# Tuning an antibody against an HxlR-type protein

The target is an HxlR-type helix-turn-helix protein from Pseudomonadota. Its site is mostly helical, mixing hydrophobic and charged side chains, with additional residues from loops.

Target sequence: MENKTNDVNMHEEMRRAFNILSGKWKLEIMWLLNQKIYRFGELKKGIPGITQHMLTTKLRELEADGLISRKVYAEVPPRVEYSITAKAKGLEPTMRELTKWWIKHKDTTVINKISVGRPTKQ

Starting antibody Fv: VH: EVQLVQSGAEVKKPGSSVKVSCKASGGGFRYQPTSWVRQAPGQGLEWMGGIYLWLEMANYAQKFQGRVTITADESTSTAYMELSSLRSEDTAVYYCARGNPPPHPFVSWGQGTLVTVSS VL: NFMLTQPHSVSESPGKTVTISCTRSSGSIGSNPVYWYQQRPGSAPTTVIYRYTVRPSGVPDRFSGSIDSSSNSASLTISGLKTEDEADYYCQSYDSTGIVWVFGGGTKLTVL

Predicted complex (target, then binder):
């Protein structure tokens, strides 16, 4: 029985990287923030179907991963703004290449050619 | 909200080319694809091609491959469509349109540019 | 690629309901979202339905969209027809890449 605590687990590092990019609504939020600085209400309005709770949760996760920045301006009432970070902007070339790869290869996905509602008998 | 303003109407001779511009306002030019759609008199809408600066890609409908070139200038937020080897059947209103990639495409349309190719 | 087929024309009286179909020739209608556009003469199209069923802000609730996987089609339904609804209507979807548009042939709606 061997202890592997000193080994670099590249699968876990890759999984950690993909987890940053995965998660419902995160790509939509980052897409908007790549375009301009937003307030919470503007983000909620710009993402149809997102709830206030979900937006709060996803913004917190993105901030914790260093992908967005939250800034509070000392006004009455306080103004809170969200922006994309340099770390997140650094992902753009990687996301572009991943998207190009997917576009090139997605037609090779076999769906069993049986879509919802399409008869399989006969 | 994105506003799209196109260049003015043109009259062209057969065999020539035309270049139509589409200036976007409201930001996000790199992150939203720009498509070109034409409509011949009394006919339906026909997609010609598009450009997506974020992907660094332009793509064309097979019918127009080899005759259409779509470009963009990010610094001026302007897309261009050039159609060469014009024929009388290319007489149409040419629209630009913008939207987010799926699943959230909201499409803004330019006012249209009439191109008349006189025989 | 695929085609989207619409009836060439439909007509109905004010106050009644009309349904315009949009049938996909290959691949599932459910694989890529369907959008509906209204175009009045001399005007650019405007979006009346996105993603099969969703109305943009400002579109009256008498406009609705639906999908029928068994016939591989989407539909635009306009209830309580008004004379202002007289226009051409186009369905549209994307190919598998998500960046290539395909329009239906269009349907002329006449309100008699």
């Amino acid at each position: 029985m061997e202890n592997k605590t000193n080994d670099v687990n590249m699968h876990e590092e890759m999984r950690r990287a993909f987890n940053i990019l995965s998660g419902k609504w995160k790509l939509e939020i980052m897409w908007l923030l790549n375009q301009k600085i937003y307030r919470f209400g503007e983000l909620k309005k710009g993402i149809p179907g997102i709830t206030q709770h979900m937006l709060t949760t996803k913004l917190r996760e993105l901030e914790a991963d260093g992908l967005i920045s939250r800034k509070v301006y000392a006004e009455v009432p306080p103004r809170v703004e969200y922006s994309i970070t340099a770390k997140a902007k650094g992902l753009e070339p990687t996301m572009r290449e991943l998207t190009k790869w997917w576009i090139k290869h997605k037609d090779t996905t076999v769906i069993n050619k049986i879509s919802v509602g399409r008869p399989t008998k006969q | 909200e994105v506003q799209l303003v196109q260049s003015g109407a043109e009259v062209k001779k057969p065999g020539s080319s035309v270049k139509v511009s589409c200036k976007a306002s409201g930001g996000g030019f790199r992150y939203q694809p720009t498509s070109w759609v034409r409509q011949a008199p009394g006919q339906g809408l026909e997609w010609m091609g598009g450009i997506y600066l974020w992907l660094e890609m332009a793509n064309y409908a097979q019918k127009f491959q080899g005759r259409v070139t779509i470009t963009a200038d990010e610094s001026t937020s302007t897309a261009y469509m050039e159609l060469s080897s014009l024929r009388s059947e290319d007489t149409a209103v040419y629209y630009c349109a913008r939207g987010n990639p799926p699943p959230h495409p909201f499409v803004s349309w330019g006012q249209g540019t009439l191109v008349t190719v006189s025989s | 690629n695929f085609m989207l087929t619409q009836p060439h024309s439909v007509s109905e009286s004010p106050g009644k309901t009309v349904t315009i179909s949009c049938t996909r020739s290959s691949g599932s209608i459910g694989s890529n979202p369907v959008y509906w556009y209204q175009q009045r003469p001399g005007s650019a199209p405007t979006t009346v339905i996105y993603r099969y069923t969703v109305r943009p802000s400002g579109v009256p609730d008498r406009f609705s969209g639906s999908i029928d996987s068994s016939s591989n089609s989407a539909s635009l339904t306009i209830s309580g027809l008004k004379t202002e609804d007289e226009a051409d209507y186009y369905c549209q979807s994307y190919d598998s890449t998500g960046i290539v548009w395909v329009f239906g042939g269009g349907t002329k709606l006449t309100v008699l």

H: marks heavy-chain residues and L: light-chain residues, numbered sequentially along each chain; unprefixed residues belong to the target. All structures and binding changes are computed, not measured in the lab. Each design is built on, and compared with, the baseline, the best design so far.

## 1. H:Y31V + H:L55V + H:E56W

In CDR-H1, H:Tyr31 lies against Trp31, Asn34 and Gln35. In CDR-H2, H:Leu55 touches Thr99 and hydrogen-bonds through its backbone to Lys100, while H:Glu56 forms a salt bridge with Arg96.

The binder bearing these replacements is predicted to greatly underperform the baseline, which stays. No reliable pose emerges. Losing an aromatic ring and a charge pair could matter, but no single replacement can be blamed.

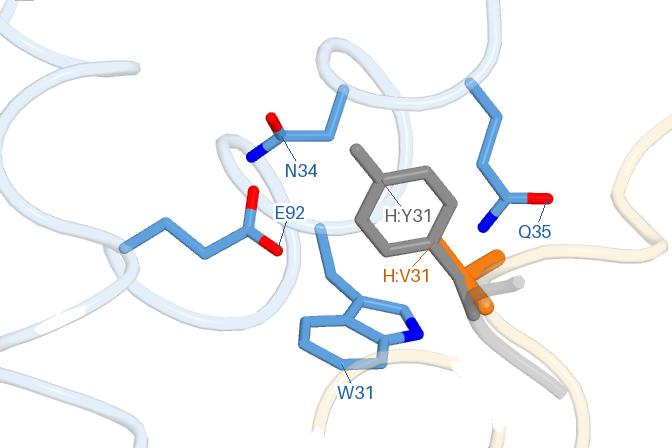
H:Y31V overlaid on the baseline pose near Trp31, Asn34, Gln35 and Glu92, with the old side chain gray, the new orange and the target blue. Dashes in these pictures mark polar contacts in a single prediction; a bond that most other predictions lack is treated as absent in the text.

## 2. H:Y31S

Besides packing against three residues, H:Tyr31 makes a backbone hydrogen bond to Trp31.

For predicted binding, H:Y31S is about neutral and is not kept. Serine touches only Trp31, suggesting that the ring's wider contacts add little in this setting.

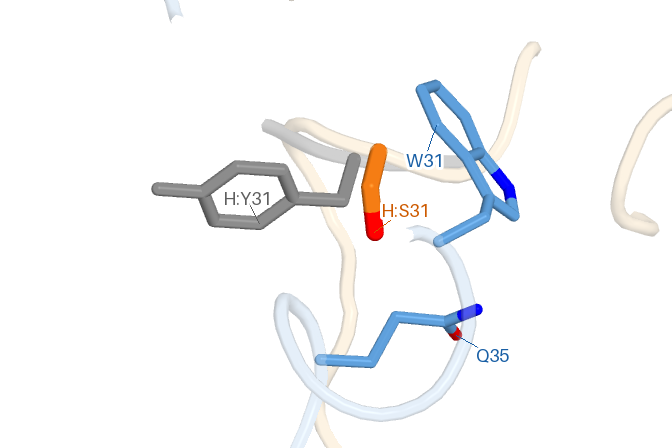
H:Y31S beside Trp31 and Gln35, with the baseline overlaid on the new pose.

## 3. L:T97V

L:Thr97, in CDR-L3, rests against Ile103. Valine exchanges its hydroxyl for a methyl group.

This variant is modelled as affinity-preserving, and the baseline stands. Valine leans on Lys106 instead, so one small contact probably substitutes for another.

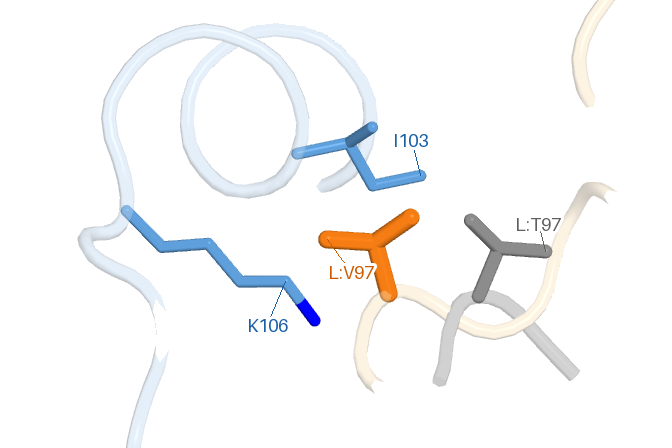
L:T97V with Ile103 and Lys106.

## 4. H:L55K + H:E56D + L:Y50K

H:Leu55 contacts Thr99 and Lys100, H:Glu56 pairs with Arg96, and the framework residue L:Tyr50 just grazes Pro48.

This binder is predicted to fall far below the baseline and is dropped. Its placement is uncertain. A new lysine near Arg96 and Lys100 might be repelled, although the design does not isolate that effect.

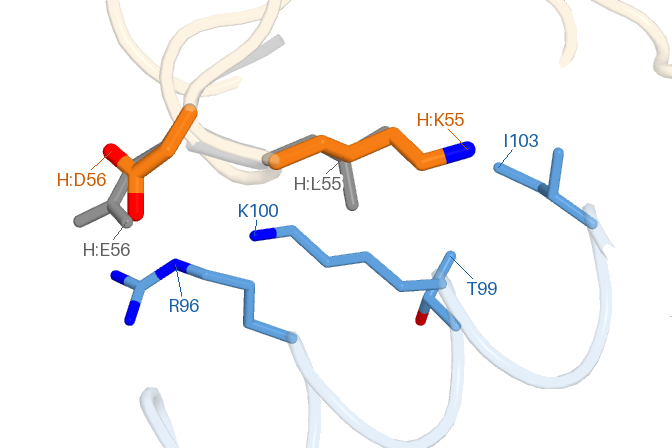
H:L55K + H:E56D overlaid on the baseline pose near Arg96, Thr99, Lys100 and Ile103.

## 5. H:W54F

H:Trp54, in CDR-H2, nestles among Trp31, Glu92, Met95, Arg96 and Thr99. Its side chain hydrogen-bonds to Glu92, and its backbone to Arg96.

For predicted binding, H:W54F is beneficial, and this design becomes the baseline. Phenylalanine gives up the Thr99 contact and the Glu92 hydrogen bond but keeps the rest. The pose shifts, bringing H:Tyr31 against Glu92 and letting H:Asn100 hydrogen-bond to Trp31. With these neighbors, the smaller ring may help the surrounding loops settle.

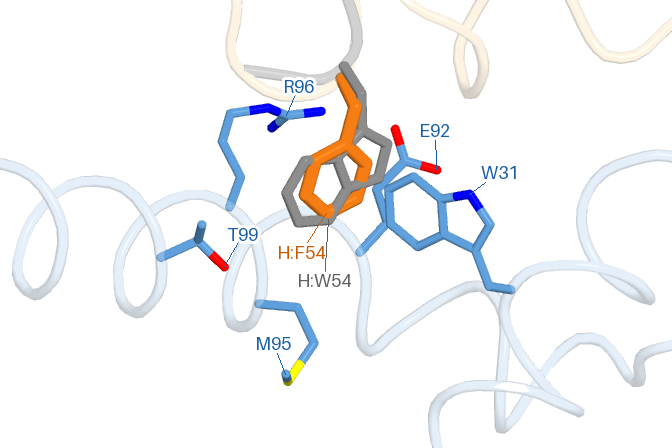
H:W54F among Trp31, Glu92, Met95, Arg96 and Thr99.

## 6. H:E56D + H:P105L + L:R51L

H:Glu56 both lies along Arg96 and pairs with its charge. H:Pro105, in CDR-H3, touches Gly46, and L:Arg51, in CDR-L2, hydrogen-bonds to the Pro48 backbone.

This variant is modelled as affinity-lowering and is set aside. The shorter aspartate keeps the salt bridge without the packing, and neither leucine finds a stable partner. In the shifted pose, H:Pro102 reaches Leu32 and H:Pro103 reaches Lys45, but Trp31 loses its contact with H:Tyr52 and its hydrogen bonds to H:Tyr31 and H:Asn100. That looser hold on Trp31 may explain the decline.

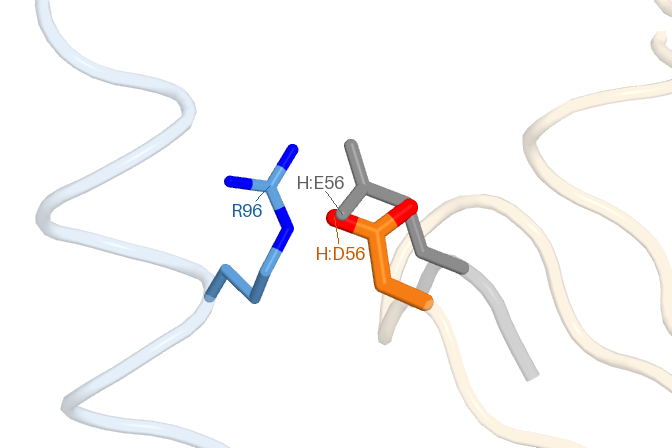
H:E56D beside Arg96.

## 7. H:E56W

H:Glu56, the partner of Arg96, becomes a bulky, uncharged tryptophan.

The binder bearing H:E56W is predicted to underperform the baseline by a wide margin, so glutamate stays. There is no dependable pose to inspect, but the lost charge pair, the added bulk or both are likely causes. This replacement may also account for much of design 1's result.

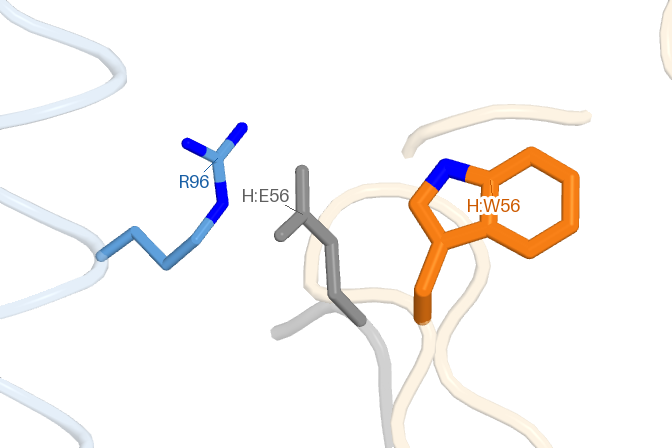
H:E56W overlaid on the baseline pose beside Arg96.

## 8. H:G28L

H:Gly28, in CDR-H1, only brushes Gln35.

For predicted binding, H:G28L is strongly detrimental, and glycine is retained. The binder cannot be placed reliably, and so slight a contact does not explain the loss. Glycine allows backbone angles that other residues resist, which may help shape this loop.

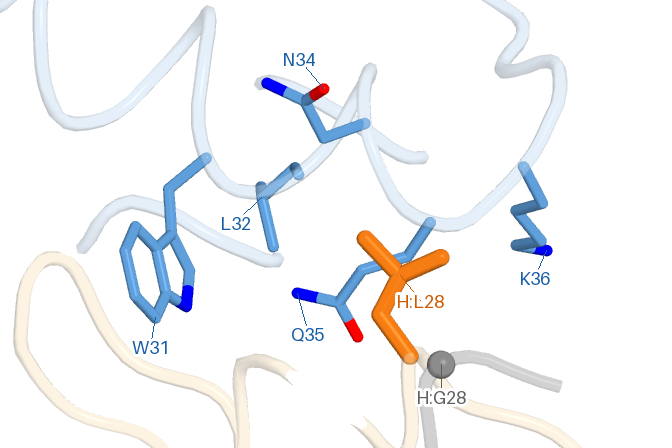
H:G28L overlaid on the baseline pose near Trp31, Leu32, Asn34, Gln35 and Lys36.

## 9. H:R30W + H:F54P + L:R51H

H:Arg30, in CDR-H1, forms a salt bridge with Glu92 while sitting near the like-charged Arg96. H:Phe54 covers the patch around Trp31 and Met95, and L:Arg51 bonds to the Pro48 backbone.

This variant is modelled as sharply affinity-lowering and is discarded. No trustworthy pose results. Proline removes an aromatic ring and constrains the backbone, making it a plausible culprit, but the other replacements may contribute.

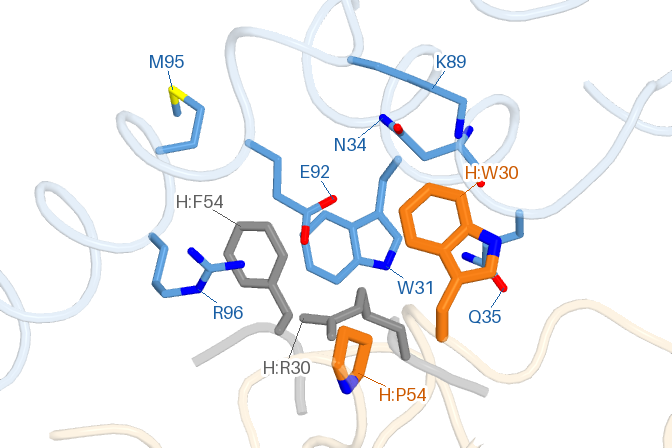
H:R30W + H:F54P overlaid on the baseline pose near Trp31, Glu92, Met95 and Arg96.

## 10. H:G28Y + H:Y31H + L:R51D

H:Gly28 skims Gln35, and L:Arg51 bonds to Pro48. H:Tyr31 now contacts Trp31, Asn34, Gln35 and Glu92, hydrogen-bonding to all but Gln35.

This binder is predicted to underperform the baseline and is not carried forward. H:Tyr28 fits against Gln35 and Lys36, so bulk alone seems unlikely to explain design 8. H:His31 loses Glu92, and L:Asp51 makes no lasting contact. As the pose moves, L:Ile99 meets Ile103, but H:Gln32 loses its hydrogen bond to Gln35, and H:Asn100 those to Trp31 and Gln35. These polar losses probably outweigh the new packing.

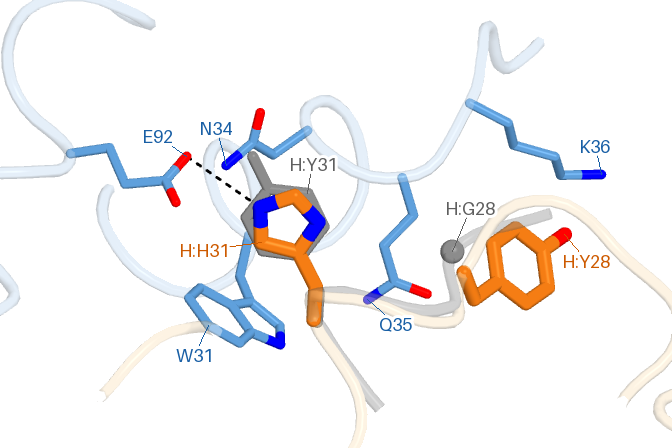
H:G28Y + H:Y31H with Trp31, Asn34, Gln35, Lys36 and Glu92.

## 11. H:Y52F

H:Tyr52, in CDR-H2, sits against Trp31. Phenylalanine removes only its hydroxyl.

For predicted binding, H:Y52F is beneficial, and it joins H:W54F in the baseline. The pose shifts, but the ring keeps the same partner, so the contacts offer no clear explanation. Perhaps a nonpolar ring is easier to bury here, since a hydroxyl must give up its water.

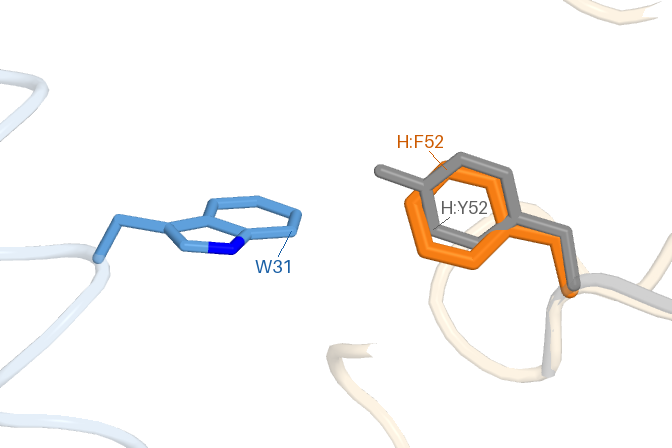
H:Y52F beside Trp31.

## 12. H:F54W + H:E56D + H:P103I

H:Phe54 touches Trp31, Glu92, Met95 and Arg96, and H:Glu56 pairs with Arg96. H:Pro103, in CDR-H3, has no consistent target contact.

This variant is modelled as affinity-enhancing and becomes the baseline. The restored tryptophan regains Thr99 and the Glu92 hydrogen bond, H:Asp56 pairs with Arg118 instead, and H:Ile103 lies against Glu28 and Leu32. The shifted pose also brings H:Met57 to Ile103, H:Pro102 to Trp31 and L:Ile99 to Ile114. In exchange, H:Arg30 loses its salt bridge, and H:Tyr31 its hydrogen bonds to Trp31 and Asn34.

Broader hydrophobic packing may drive the gain, but credit belongs to the combination. Comparison with designs 5 and 6 suggests that a residue's value can depend on its companions.

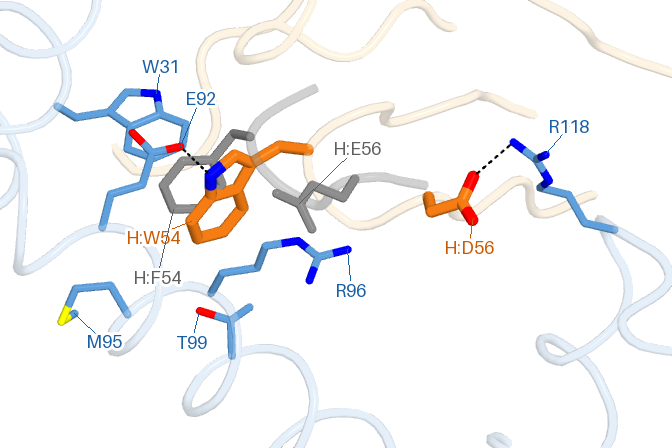
H:F54W + H:E56D with Trp31, Glu92, Met95, Arg96, Thr99 and Arg118.

## 13. L:S96H

L:Ser96, in CDR-L3, hydrogen-bonds through its backbone to Lys106.

The binder bearing L:S96H is predicted to perform like the baseline, so serine stays. Histidine keeps that bond and adds packing and a hydrogen bond with Asp107. These may merely replace interactions with water.

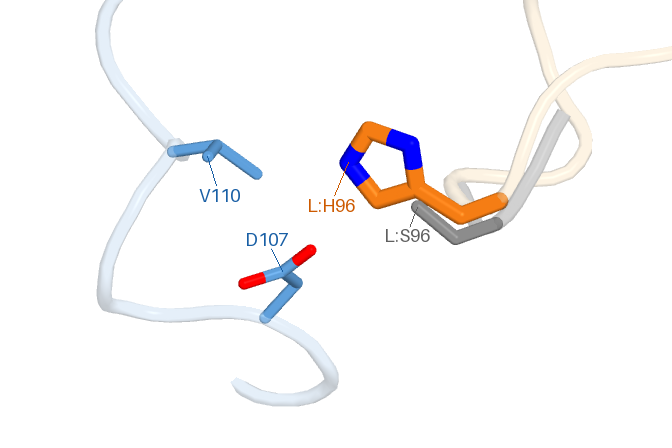
L:S96H near Asp107 and Val110.

## 14. H:W54Q

H:Trp54 again spans Trp31, Glu92, Met95, Arg96 and Thr99, with a hydrogen bond to Glu92.

For predicted binding, H:W54Q is severely detrimental, and tryptophan stays. No convincing pose is found. Glutamine can donate a hydrogen bond, whereas phenylalanine served well without one, so the aromatic surface is probably what counts.

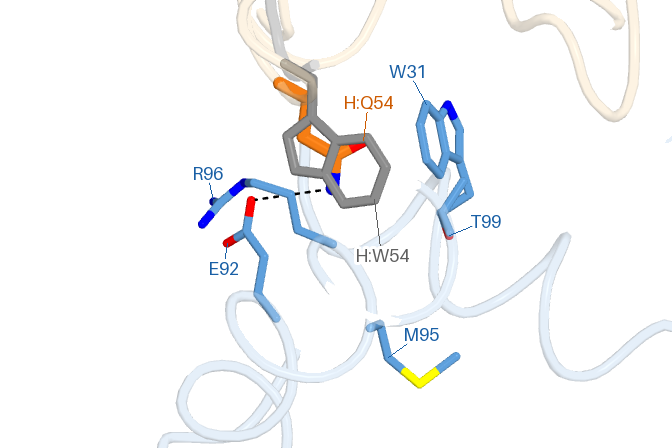
H:W54Q overlaid on the baseline pose among Trp31, Glu92, Met95, Arg96 and Thr99.

## What this target wants from a binder

Design 12 is the best overall, with predicted binding far better than the start. Its net replacements are H:Y52F + H:E56D + H:P103I.

Final sequence: VH: EVQLVQSGAEVKKPGSSVKVSCKASGGGFRYQPTSWVRQAPGQGLEWMGGIFLWLDMANYAQKFQGRVTITADESTSTAYMELSSLRSEDTAVYYCARGNPPIHPFVSWGQGTLVTVSS VL: NFMLTQPHSVSESPGKTVTISCTRSSGSIGSNPVYWYQQRPGSAPTTVIYRYTVRPSGVPDRFSGSIDSSSNSASLTISGLKTEDEADYYCQSYDSTGIVWVFGGGTKLTVL

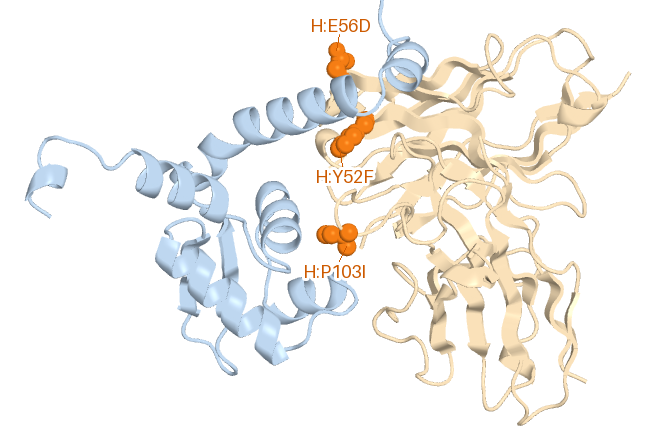
The final complex, with the target pale blue, the binder pale orange and side chains that differ from the start as orange spheres.

The predictions favor an interface carried by the heavy-chain loops around Trp31 and the helix bearing Glu92 to Thr99. They favor tryptophan or phenylalanine at H:54, depending on context, and phenylalanine over tyrosine at H:52. An acid at H:56 can pair with a target arginine, and in the best combination aspartate there accompanies a hydrophobic H:Ile103 reaching Leu32.

The predictions disfavor glutamine at H:54, tryptophan at H:56 and leucine at H:28, where glycine is the safest choice. Replacements of H:Leu55 and L:Arg51 also deserve caution, though they appear only in combinations. H:31, L:96 and L:97 each tolerate the single replacement tried without gaining from it, so an extra contact alone does not promise better predicted binding.